# Mutating an antibody Fv against a HicB-like antitoxin

Our target is a bacterial HicB-like antitoxin domain-containing protein: MNYLVIIEKVGKDYSAYLPDVPGCLAKGRTKEETLKNIKLSFNVHVQVLEEDGIQLPKPKTEAKYISV

Our starting binder is this antibody Fv: VH: QVQLVQSGAEVKKPGASVKVSCKASGYTFTYYSMQWVRQAPGQGLEWMGEIDPGNGKPEYTENFKDRVTMTRDTSTSTVYMELSSLRSEDTAVYYCARGLPFEYAPLQTGVWGQGTLVTVSS VL: DIQMTQSPSSLSASVGDRVTITCGASENIRNFLNWYQQKPGKAPKLLIYGAGKLMDGVPSRFSGSGSGTDFTLTISSLQPEDFATYYCQNVWGRASTFGQGTKVEIK

Folding the sequences together gives this model.
Amino acid sequence: MNYLVIIEKVGKDYSAYLPDVPGCLAKGRTKEETLKNIKLSFNVHVQVLEEDGIQLPKPKTEAKYISV
Amino acid sequence: QVQLVQSGAEVKKPGASVKVSCKASGYTFTYYSMQWVRQAPGQGLEWMGEIDPGNGKPEYTENFKDRVTMTRDTSTSTVYMELSSLRSEDTAVYYCARGLPFEYAPLQTGVWGQGTLVTVSS
Amino acid sequence: DIQMTQSPSSLSASVGDRVTITCGASENIRNFLNWYQQKPGKAPKLLIYGAGKLMDGVPSRFSGSGSGTDFTLTISSLQPEDFATYYCQNVWGRASTFGQGTKVEIK
């Protein structure tokens, strides 16, 4: 099961989130660190949702590039 | 119940260091970052930095990176903030607060410690 | 670091008034913004996360809106317990910076 990750440069650092998992956010100094951190944030988020009896949302978001 | 309990008030002289503790209970300590925020008398909130209690890695603002050290002890579920080379303008209430690694929070995110007054005077 | 600018810095209002506080970010922070209430001598209390999601136990007269760089906290009918200082906080940038605060005082 694959979730889309949006990574953006914020100043000299990076922030990332999962569009399909509300509140799943991570930060890092590099893209690589940020991707590692978003996976960690996701795992914590899954555990939190399970403790509250809330089902994990299914992935539904896609991203495409268009030529302009 | 989620609680953050901080160490007591401190009086320090300029040039000294202070180490404030924050003991967490009622939740899984390593699931959330712990941030430190200070508030000088009559002033607003100033974010100082945060620590990931799972791996012990801190992040500091530029203003504090040379004087602050954040650490944690997973066996006691406690984080520490040490501020060195104290000046009179460091007089403030220092808060620990459970960080928000995600915005969706049916868990009680936004839990703050009671604050620790640090007074720096000659 | 992302700069957070609140307006106004203070206001005077009466019980029952509609109060609006704004928060501007120097960069796009999506909806990753919190609102806090602070009373004298107390730690800040989280009211709203994700720009518009109320924390459990926060009265429905509080609402948040906005995304990107412009955000609003609204109190639809001010109550005596709402006289406090309010802060926004960015949680998108590496430093989770606060606005300077808006003091809501009794008229």
């Amino acid at each position: 099961m694959n979730y889309l990750v949006i990574i953006e440069k914020v100043g000299k650092d990076y922030s990332a989130y999962l569009p399909d998992v509300p509140g799943c956010l991570a930060k890092g100094r590099t893209k690589e660190e940020t991707l590692k951190n978003i996976k960690l944030s996701f795992n914590v988020h899954v555990q939190v949702l399970e403790e509250d009896g809330i089902q994990l949302p299914k992935p539904k978001t896609e991203a495409k590039y268009i030529s302009v | 119940q989620v609680q953050l309990v901080q160490s007591g008030a401190e009086v320090k002289k300029p040039g000294a260091s202070v180490k404030v503790s924050c003991k967490a209970s009622g939740y899984t300590f390593t699931y959330y970052s712990m941030q430190w925020v200070r508030q000088a008398p009559g002033q607003g909130l100033e974010w100082m930095g945060e620590i990931d209690p799972g791996n012990g890695k801190p992040e500091y603002t530029e203003n504090f990176k040379d004087r602050v050290t954040m650490t944690r002890d997973t066996s006691t579920s406690t984080v520490y903030m040490e501020l060195s080379s104290l000046r009179s303008e460091d007089t403030a209430v220092y808060y620990c607060a459970r960080g928000l690694p995600f915005e969706y929070a049916p868990l009680q995110t936004g839990v703050w410690g009671q604050g620790t007054l640090v007074t720096v005077s000659s | 670091d992302i700069q957070m600018t609140q307006s106004p810095s203070s206001l005077s209002a009466s019980v029952g008034d509609r109060v609006t506080i704004t928060c501007g970010a120097s960069e796009n922070i999506r909806n990753f913004l919190n609102w806090y209430q602070q009373k004298p001598g107390k730690a800040p209390k989280l009211l709203i996360y994700g720009a518009g999601k109320l924390m459990d136990g926060v009265p429905s007269r509080f609402s948040g809106s906005g995304s990107g760089t412009d955000f609003t906290l609204t109190i639809s009918s001010l109550q005596p317990e709402d006289f406090a200082t309010y802060y926004c906080q960015n949680v998108w940038g590496r430093a989770s910076t606060f606005g300077q605060g808006t003091k809501v005082e009794i008229k």

The site has two faces. The target's strands present E8, V10, D13, S15, Y17, L25 and K27, with R29 on an adjoining loop, and the light chain lies across them. A target helix presents V44, H45, V48 and L49 to the heavy chain.

None of these binders has been made or assayed, so every structure and outcome is a prediction. Numbering runs sequentially along each chain, and we compare each design with the best so far, the working design.

## Heavy-chain Y31T, light-chain G93N

We begin with heavy-chain Y31T and light-chain G93N, and the design ranks worse. Heavy-chain Y31, in CDR-H1, rests against target V44 and Q47, while light-chain G93, in CDR-L3, makes a backbone hydrogen bond to target K27. The mutant cannot be placed confidently. Threonine may be too short, or asparagine may constrain the loop.

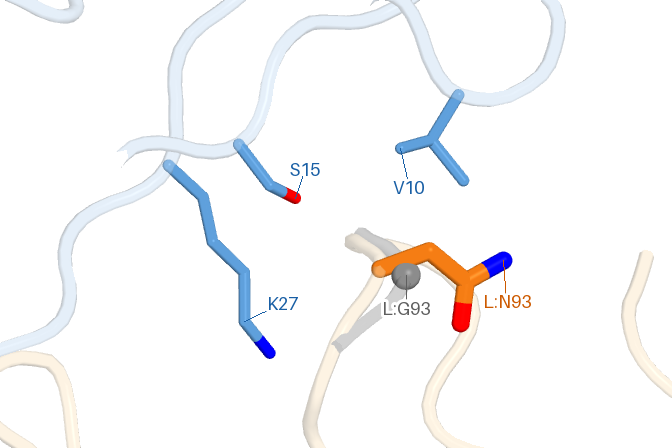
Light-chain G93N near target V10, S15 and K27, with the old residue gray, the new orange and the target blue. Dashes in these pictures mark polar contacts in a single prediction; the text goes by what most predictions agree on, which may be fewer bonds.

## Heavy-chain Y31L, light-chain R30F/R94Y

Heavy-chain Y31L with light-chain R30F/R94Y also ranks worse. Light-chain R30, in CDR-L1, forms a salt bridge with target E8, and light-chain R94, in CDR-L3, forms one with target D13. Neutral rings cannot keep those bridges, but no reliable pose shows what they do instead.

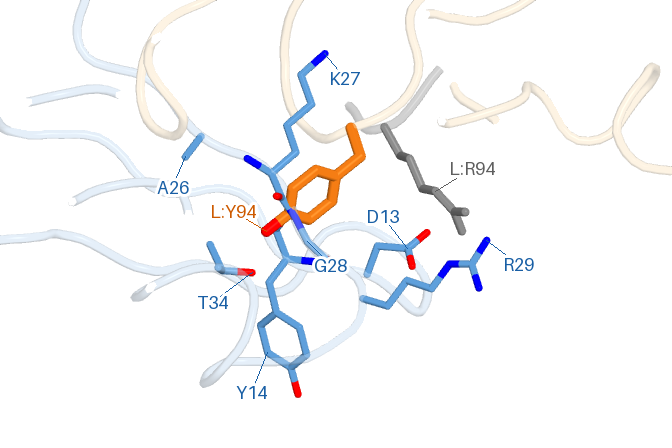
Light-chain R94Y, overlaid on the earlier pose, near target D13, K27 and R29.

## Heavy-chain D52E, light-chain R94H

With heavy-chain D52E and light-chain R94H, the ranking is about level, so we keep neither. Heavy-chain position 52 makes no consistent contact either way. The histidine trades the salt bridge to target D13 for a hydrogen bond, but probably eases repulsion from target R29, and these effects may cancel. Heavy-chain E62 also gains a salt bridge to target K12.

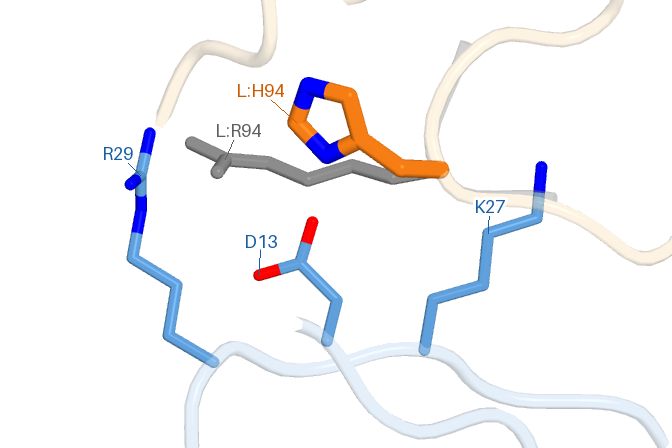
Light-chain R94H beside target D13, K27 and R29.

## Heavy-chain P101K/F102S

Moving to CDR-H3, heavy-chain P101K/F102S ranks worse. The proline only grazes target G23 and L25, whereas the phenylalanine lies against target V44 and H45. The new pose is uncertain, but a charge and a small hydroxyl plausibly cover this largely nonpolar patch poorly.

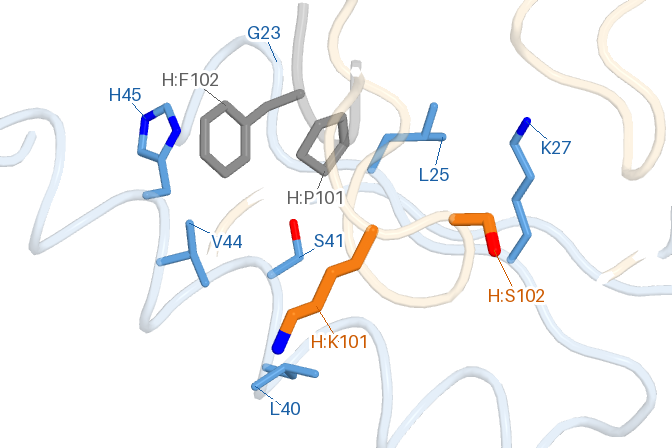
Heavy-chain P101K/F102S, overlaid on the earlier pose, near target G23, L25, V44 and H45.

## Heavy-chain Y104F, light-chain F32Y

Pairing heavy-chain Y104F with light-chain F32Y gives a worse ranking. The original CDR-H3 tyrosine meets target H45, L49 and I54, and the CDR-L1 phenylalanine meets target Y17 and L25. One ring loses a hydroxyl and the other gains one, yet no dependable complex emerges. The contacts do not explain why.

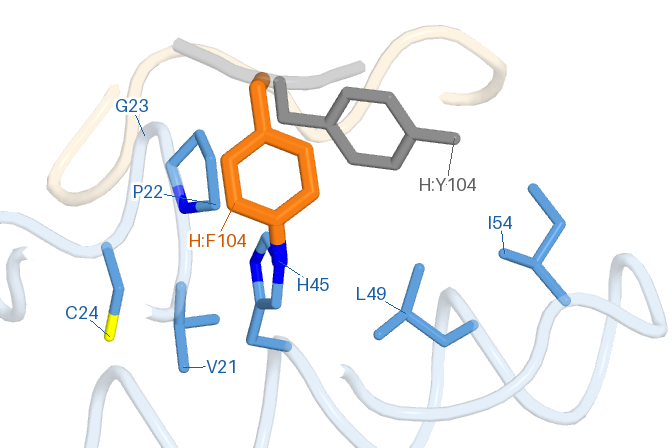
Heavy-chain Y104F among target P22, H45, L49 and I54.

## Heavy-chain F102W, light-chain R30H/R94L

Heavy-chain F102W with light-chain R30H/R94L ranks far better and becomes the working design. Light-chain H30 replaces the salt bridge to target E8 with a hydrogen bond and stays against target Y17. Light-chain L94 lies along target D13, K27 and R29, and light-chain W92 adds target A16.

Leucine may suit the long carbon stems of lysine and arginine while removing a repelling charge. Heavy-chain W102, however, loses the old ring's steady contact with target V44 and H45. We cannot credit any one mutation.

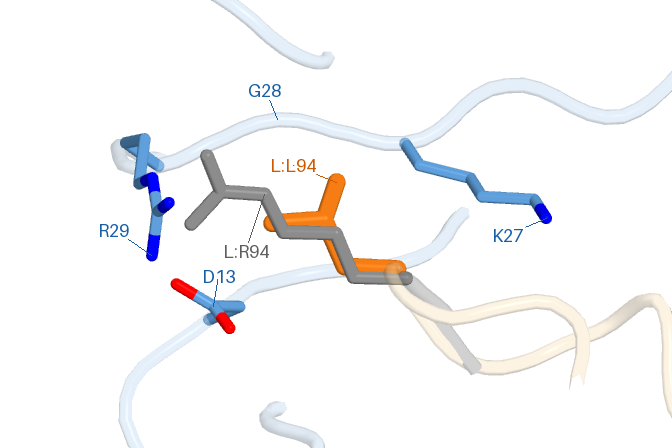
Light-chain R94L beside target D13, K27, G28 and R29.

## Heavy-chain P101A, light-chain L94P/S96G

Next come heavy-chain P101A and light-chain L94P/S96G, which rank far worse. Heavy-chain P101 only brushes target H45, but the light-chain mutations remove both the leucine and a serine that hydrogen-bonds to target K27. Proline and glycine could also reshape CDR-L3, though the pose is too uncertain to tell.

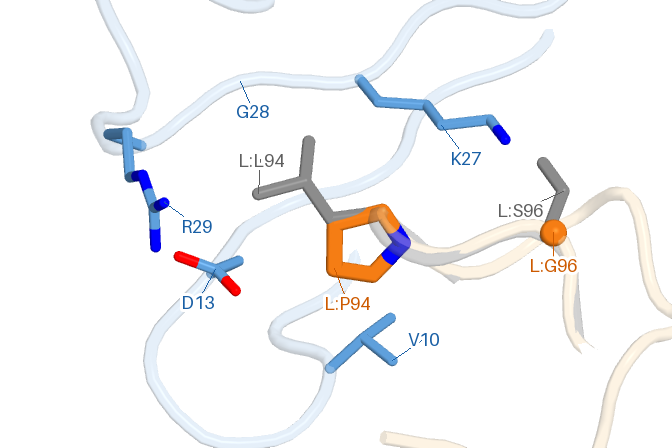
Light-chain L94P/S96G, overlaid on the earlier pose, near target D13, K27 and R29.

## Heavy-chain G54I/K57Q

In CDR-H2, heavy-chain G54I/K57Q leaves the ranking essentially unchanged and is not carried forward. The lysine's salt bridge to target E33 disappears, and neither new residue finds a lasting partner. That bridge may matter little, or a new contact between heavy-chain W102 and target G23 may compensate.

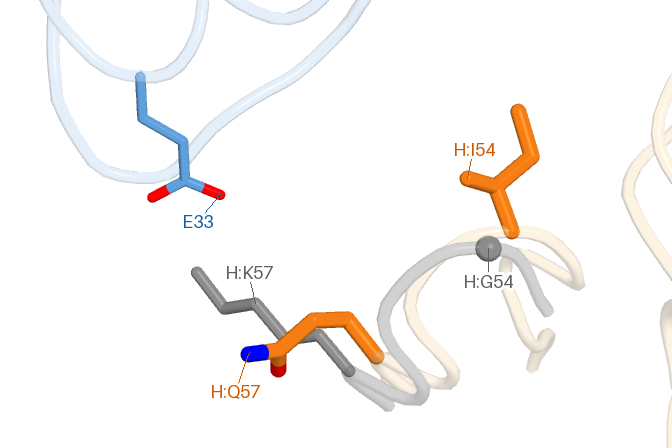
Heavy-chain G54I/K57Q with target E33.

## Heavy-chain P101F, light-chain M55A

Combine heavy-chain P101F with light-chain M55A and the design ranks better, so both stay. The phenylalanine skims target G23 where the proline skimmed target H45, and light-chain position 55, in CDR-L2, has no regular contact before or after. Elsewhere, heavy-chain Y31 gains target V48 and heavy-chain Y104 gains target P57, suggesting an indirect benefit from how the loops settle.

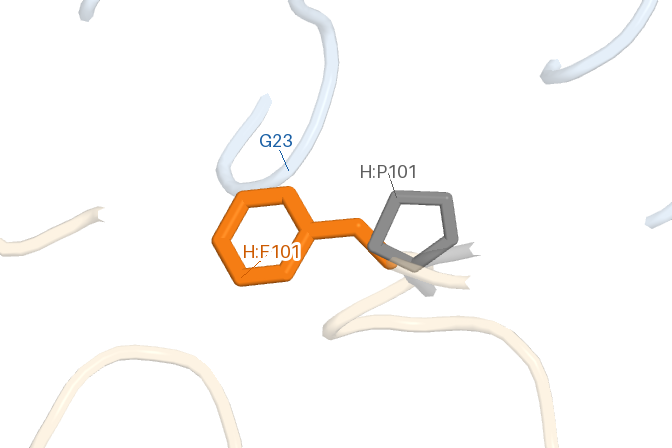
Heavy-chain P101F near target G23.

## Heavy-chain E103Q, light-chain L94D

Heavy-chain E103Q plus light-chain L94D ranks far worse. The CDR-H3 glutamate sits against target P22 and G23, and the leucine against target D13, K27 and R29. Aspartate would remove nonpolar surface and might repel target D13, but we have no trustworthy pose, and the glutamine may contribute.

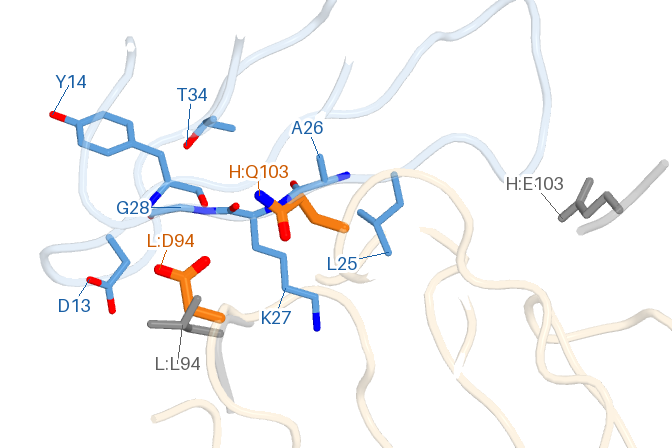
Light-chain L94D and heavy-chain E103Q, overlaid on the earlier pose, with target D13, L25 and K27.

## Heavy-chain Y31F, light-chain W92Q

The design carrying heavy-chain Y31F and light-chain W92Q ranks far worse. The CDR-L3 tryptophan spans target E8, V10, S15, A16 and Y17, with a backbone hydrogen bond to S15. The mutant's placement is unresolved. Phenylalanine retains a ring for target V44, Q47 and V48, so losing tryptophan's broad face seems the likelier cause.

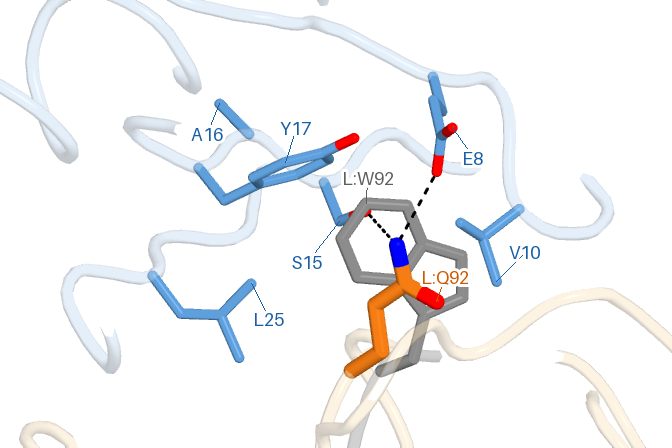
Light-chain W92Q over target E8, V10, S15 and Y17.

## Light-chain W92V/G93R

With light-chain W92V/G93R, the ranking is again far worse. The original pair makes backbone hydrogen bonds to target S15 and K27, and the mutant finds no convincing arrangement. Valine probably covers too little of the strands, while arginine may crowd them and bring positive charge near target K27.

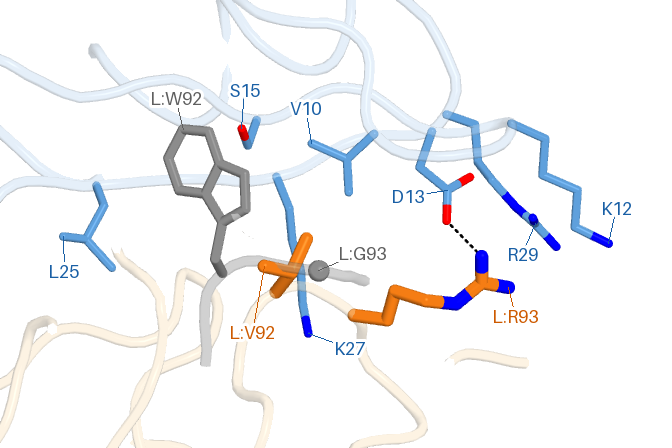
Light-chain W92V/G93R near target V10, S15, K27 and R29.

## Heavy-chain Y104S, light-chain E27P/F32L

Now take heavy-chain Y104S with light-chain E27P/F32L: it ranks far worse. The tyrosine rests on target P22, L49 and P57, whereas serine scarcely reaches target V48, L49 and D52. Light-chain L32 loses target Y17 and only grazes target L25, and light-chain P27 loses the glutamate's faint contact with target V10 and G11. Smaller side chains appear to leave both faces underfilled.

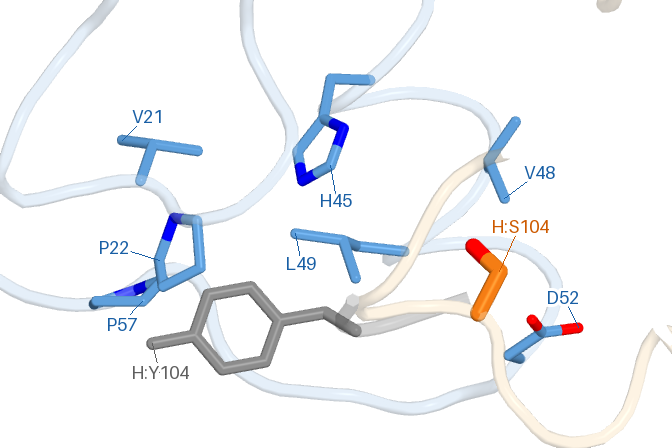
Heavy-chain Y104S among target P22, V48, L49, D52 and P57.

## Heavy-chain Y31K/Y104I, light-chain G93N

Heavy-chain Y31K/Y104I with light-chain G93N ranks worse. Lysine keeps target V44 but loses Q47 and V48, and isoleucine meets target V48 in place of P22, L49 and P57. Heavy-chain W102 shifts from target V44 and H45 to S41, while heavy-chain L107 gains target D52.

The asparagine preserves the backbone bond to target K27 and touches target V10, which light-chain I2 loses. Glycine is thus not required for that bond, and thinner aromatic coverage of the helix may explain the decline.

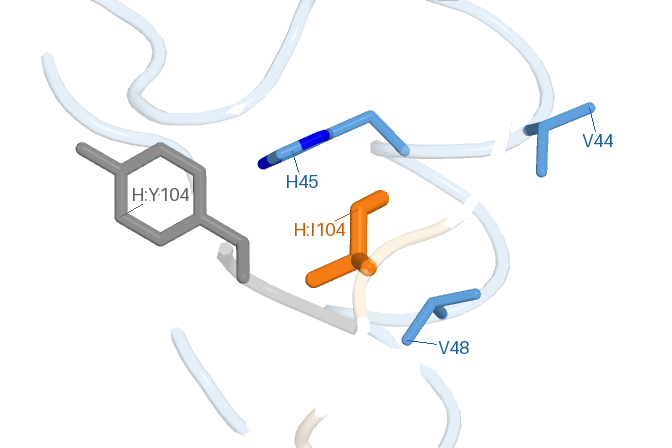
Heavy-chain Y104I near target V44, H45 and V48, with the old binder overlaid on the new pose.

## Heavy-chain E59Y/W102I, light-chain L94K

Together, heavy-chain E59Y/W102I and light-chain L94K rank far worse. They remove a CDR-H2 salt bridge to target R29 and the ring that now lies against target V44 and H45. Lysine also returns a positive charge to the neighborhood of target K27 and R29. Any of these could hurt, and the new geometry is unreliable.

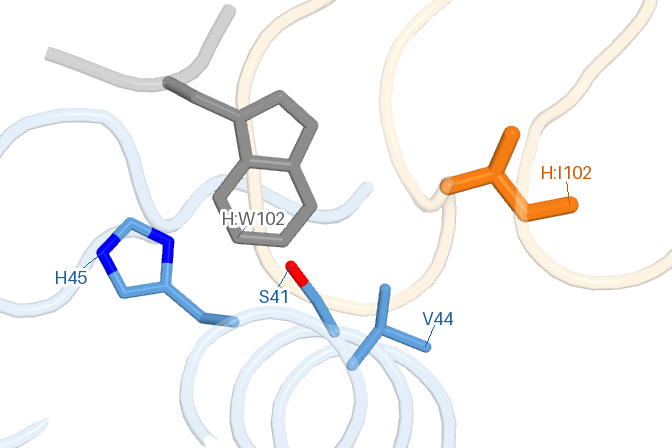
Heavy-chain W102I, overlaid on the earlier pose, near target S41, V44 and H45.

## Heavy-chain Y32L/P106N

Heavy-chain Y32L/P106N ranks better, and both mutations join the working design. The CDR-H1 leucine drops the tyrosine's glancing contact with target V48, while the CDR-H3 asparagine, like the proline, just brushes target D52.

Their neighbors change more. Heavy-chain F101 settles against target H45 and V48, and heavy-chain W102 leaves target V44 and H45 for P22. One or both mutations may let CDR-H3 distribute its rings more favorably.

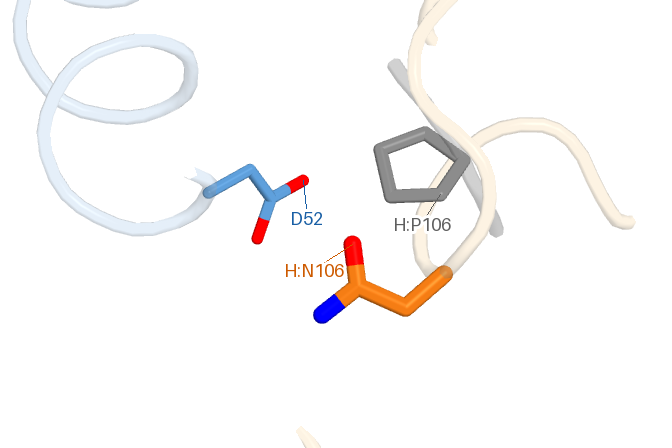
Heavy-chain P106N beside target D52.

## Heavy-chain Y32L/P101F/F102W/P106N, light-chain R30H/M55A/R94L

These mutations give our best design, which ranks far better than the start and has a confidently predicted interface: VH: QVQLVQSGAEVKKPGASVKVSCKASGYTFTYLSMQWVRQAPGQGLEWMGEIDPGNGKPEYTENFKDRVTMTRDTSTSTVYMELSSLRSEDTAVYYCARGLFWEYANLQTGVWGQGTLVTVSS VL: DIQMTQSPSSLSASVGDRVTITCGASENIHNFLNWYQQKPGKAPKLLIYGAGKLADGVPSRFSGSGSGTDFTLTISSLQPEDFATYYCQNVWGLASTFGQGTKVEIK

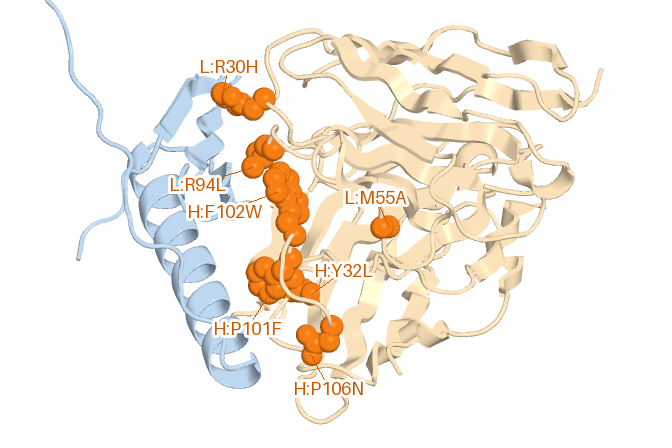
The final complex, with the target pale blue, the binder pale orange and the mutated side chains as orange spheres.

So what does this target want? Along its strands, the predictions favor broad aromatic surfaces at light-chain W92 and F32, covering target Y17 and L25. They retain the CDR-L3 hydrogen bonds, from light-chain V91, G93 and S96 to target K27 and from light-chain W92 to target S15. They also favor leucine at light-chain 94, amid mixed target charges, and histidine at light-chain 30, beside target E8.

Around the helix, the predictions favor rings again: heavy-chain Y31, F101 and Y104 surround target V48, with heavy-chain W102 beside target P22 and G23. Heavy-chain E59 and K57 pair with target R29 and E33 respectively, though the latter bridge looks dispensable.

For predicted binding, avoid shrinking those rings, putting charge at light-chain 94, or making mutations likely to distort CDR-L3. Positions with little direct contact are worth exploring, since they may reposition their neighbors. Every design here changes several residues at once, so each single-position preference remains an inference.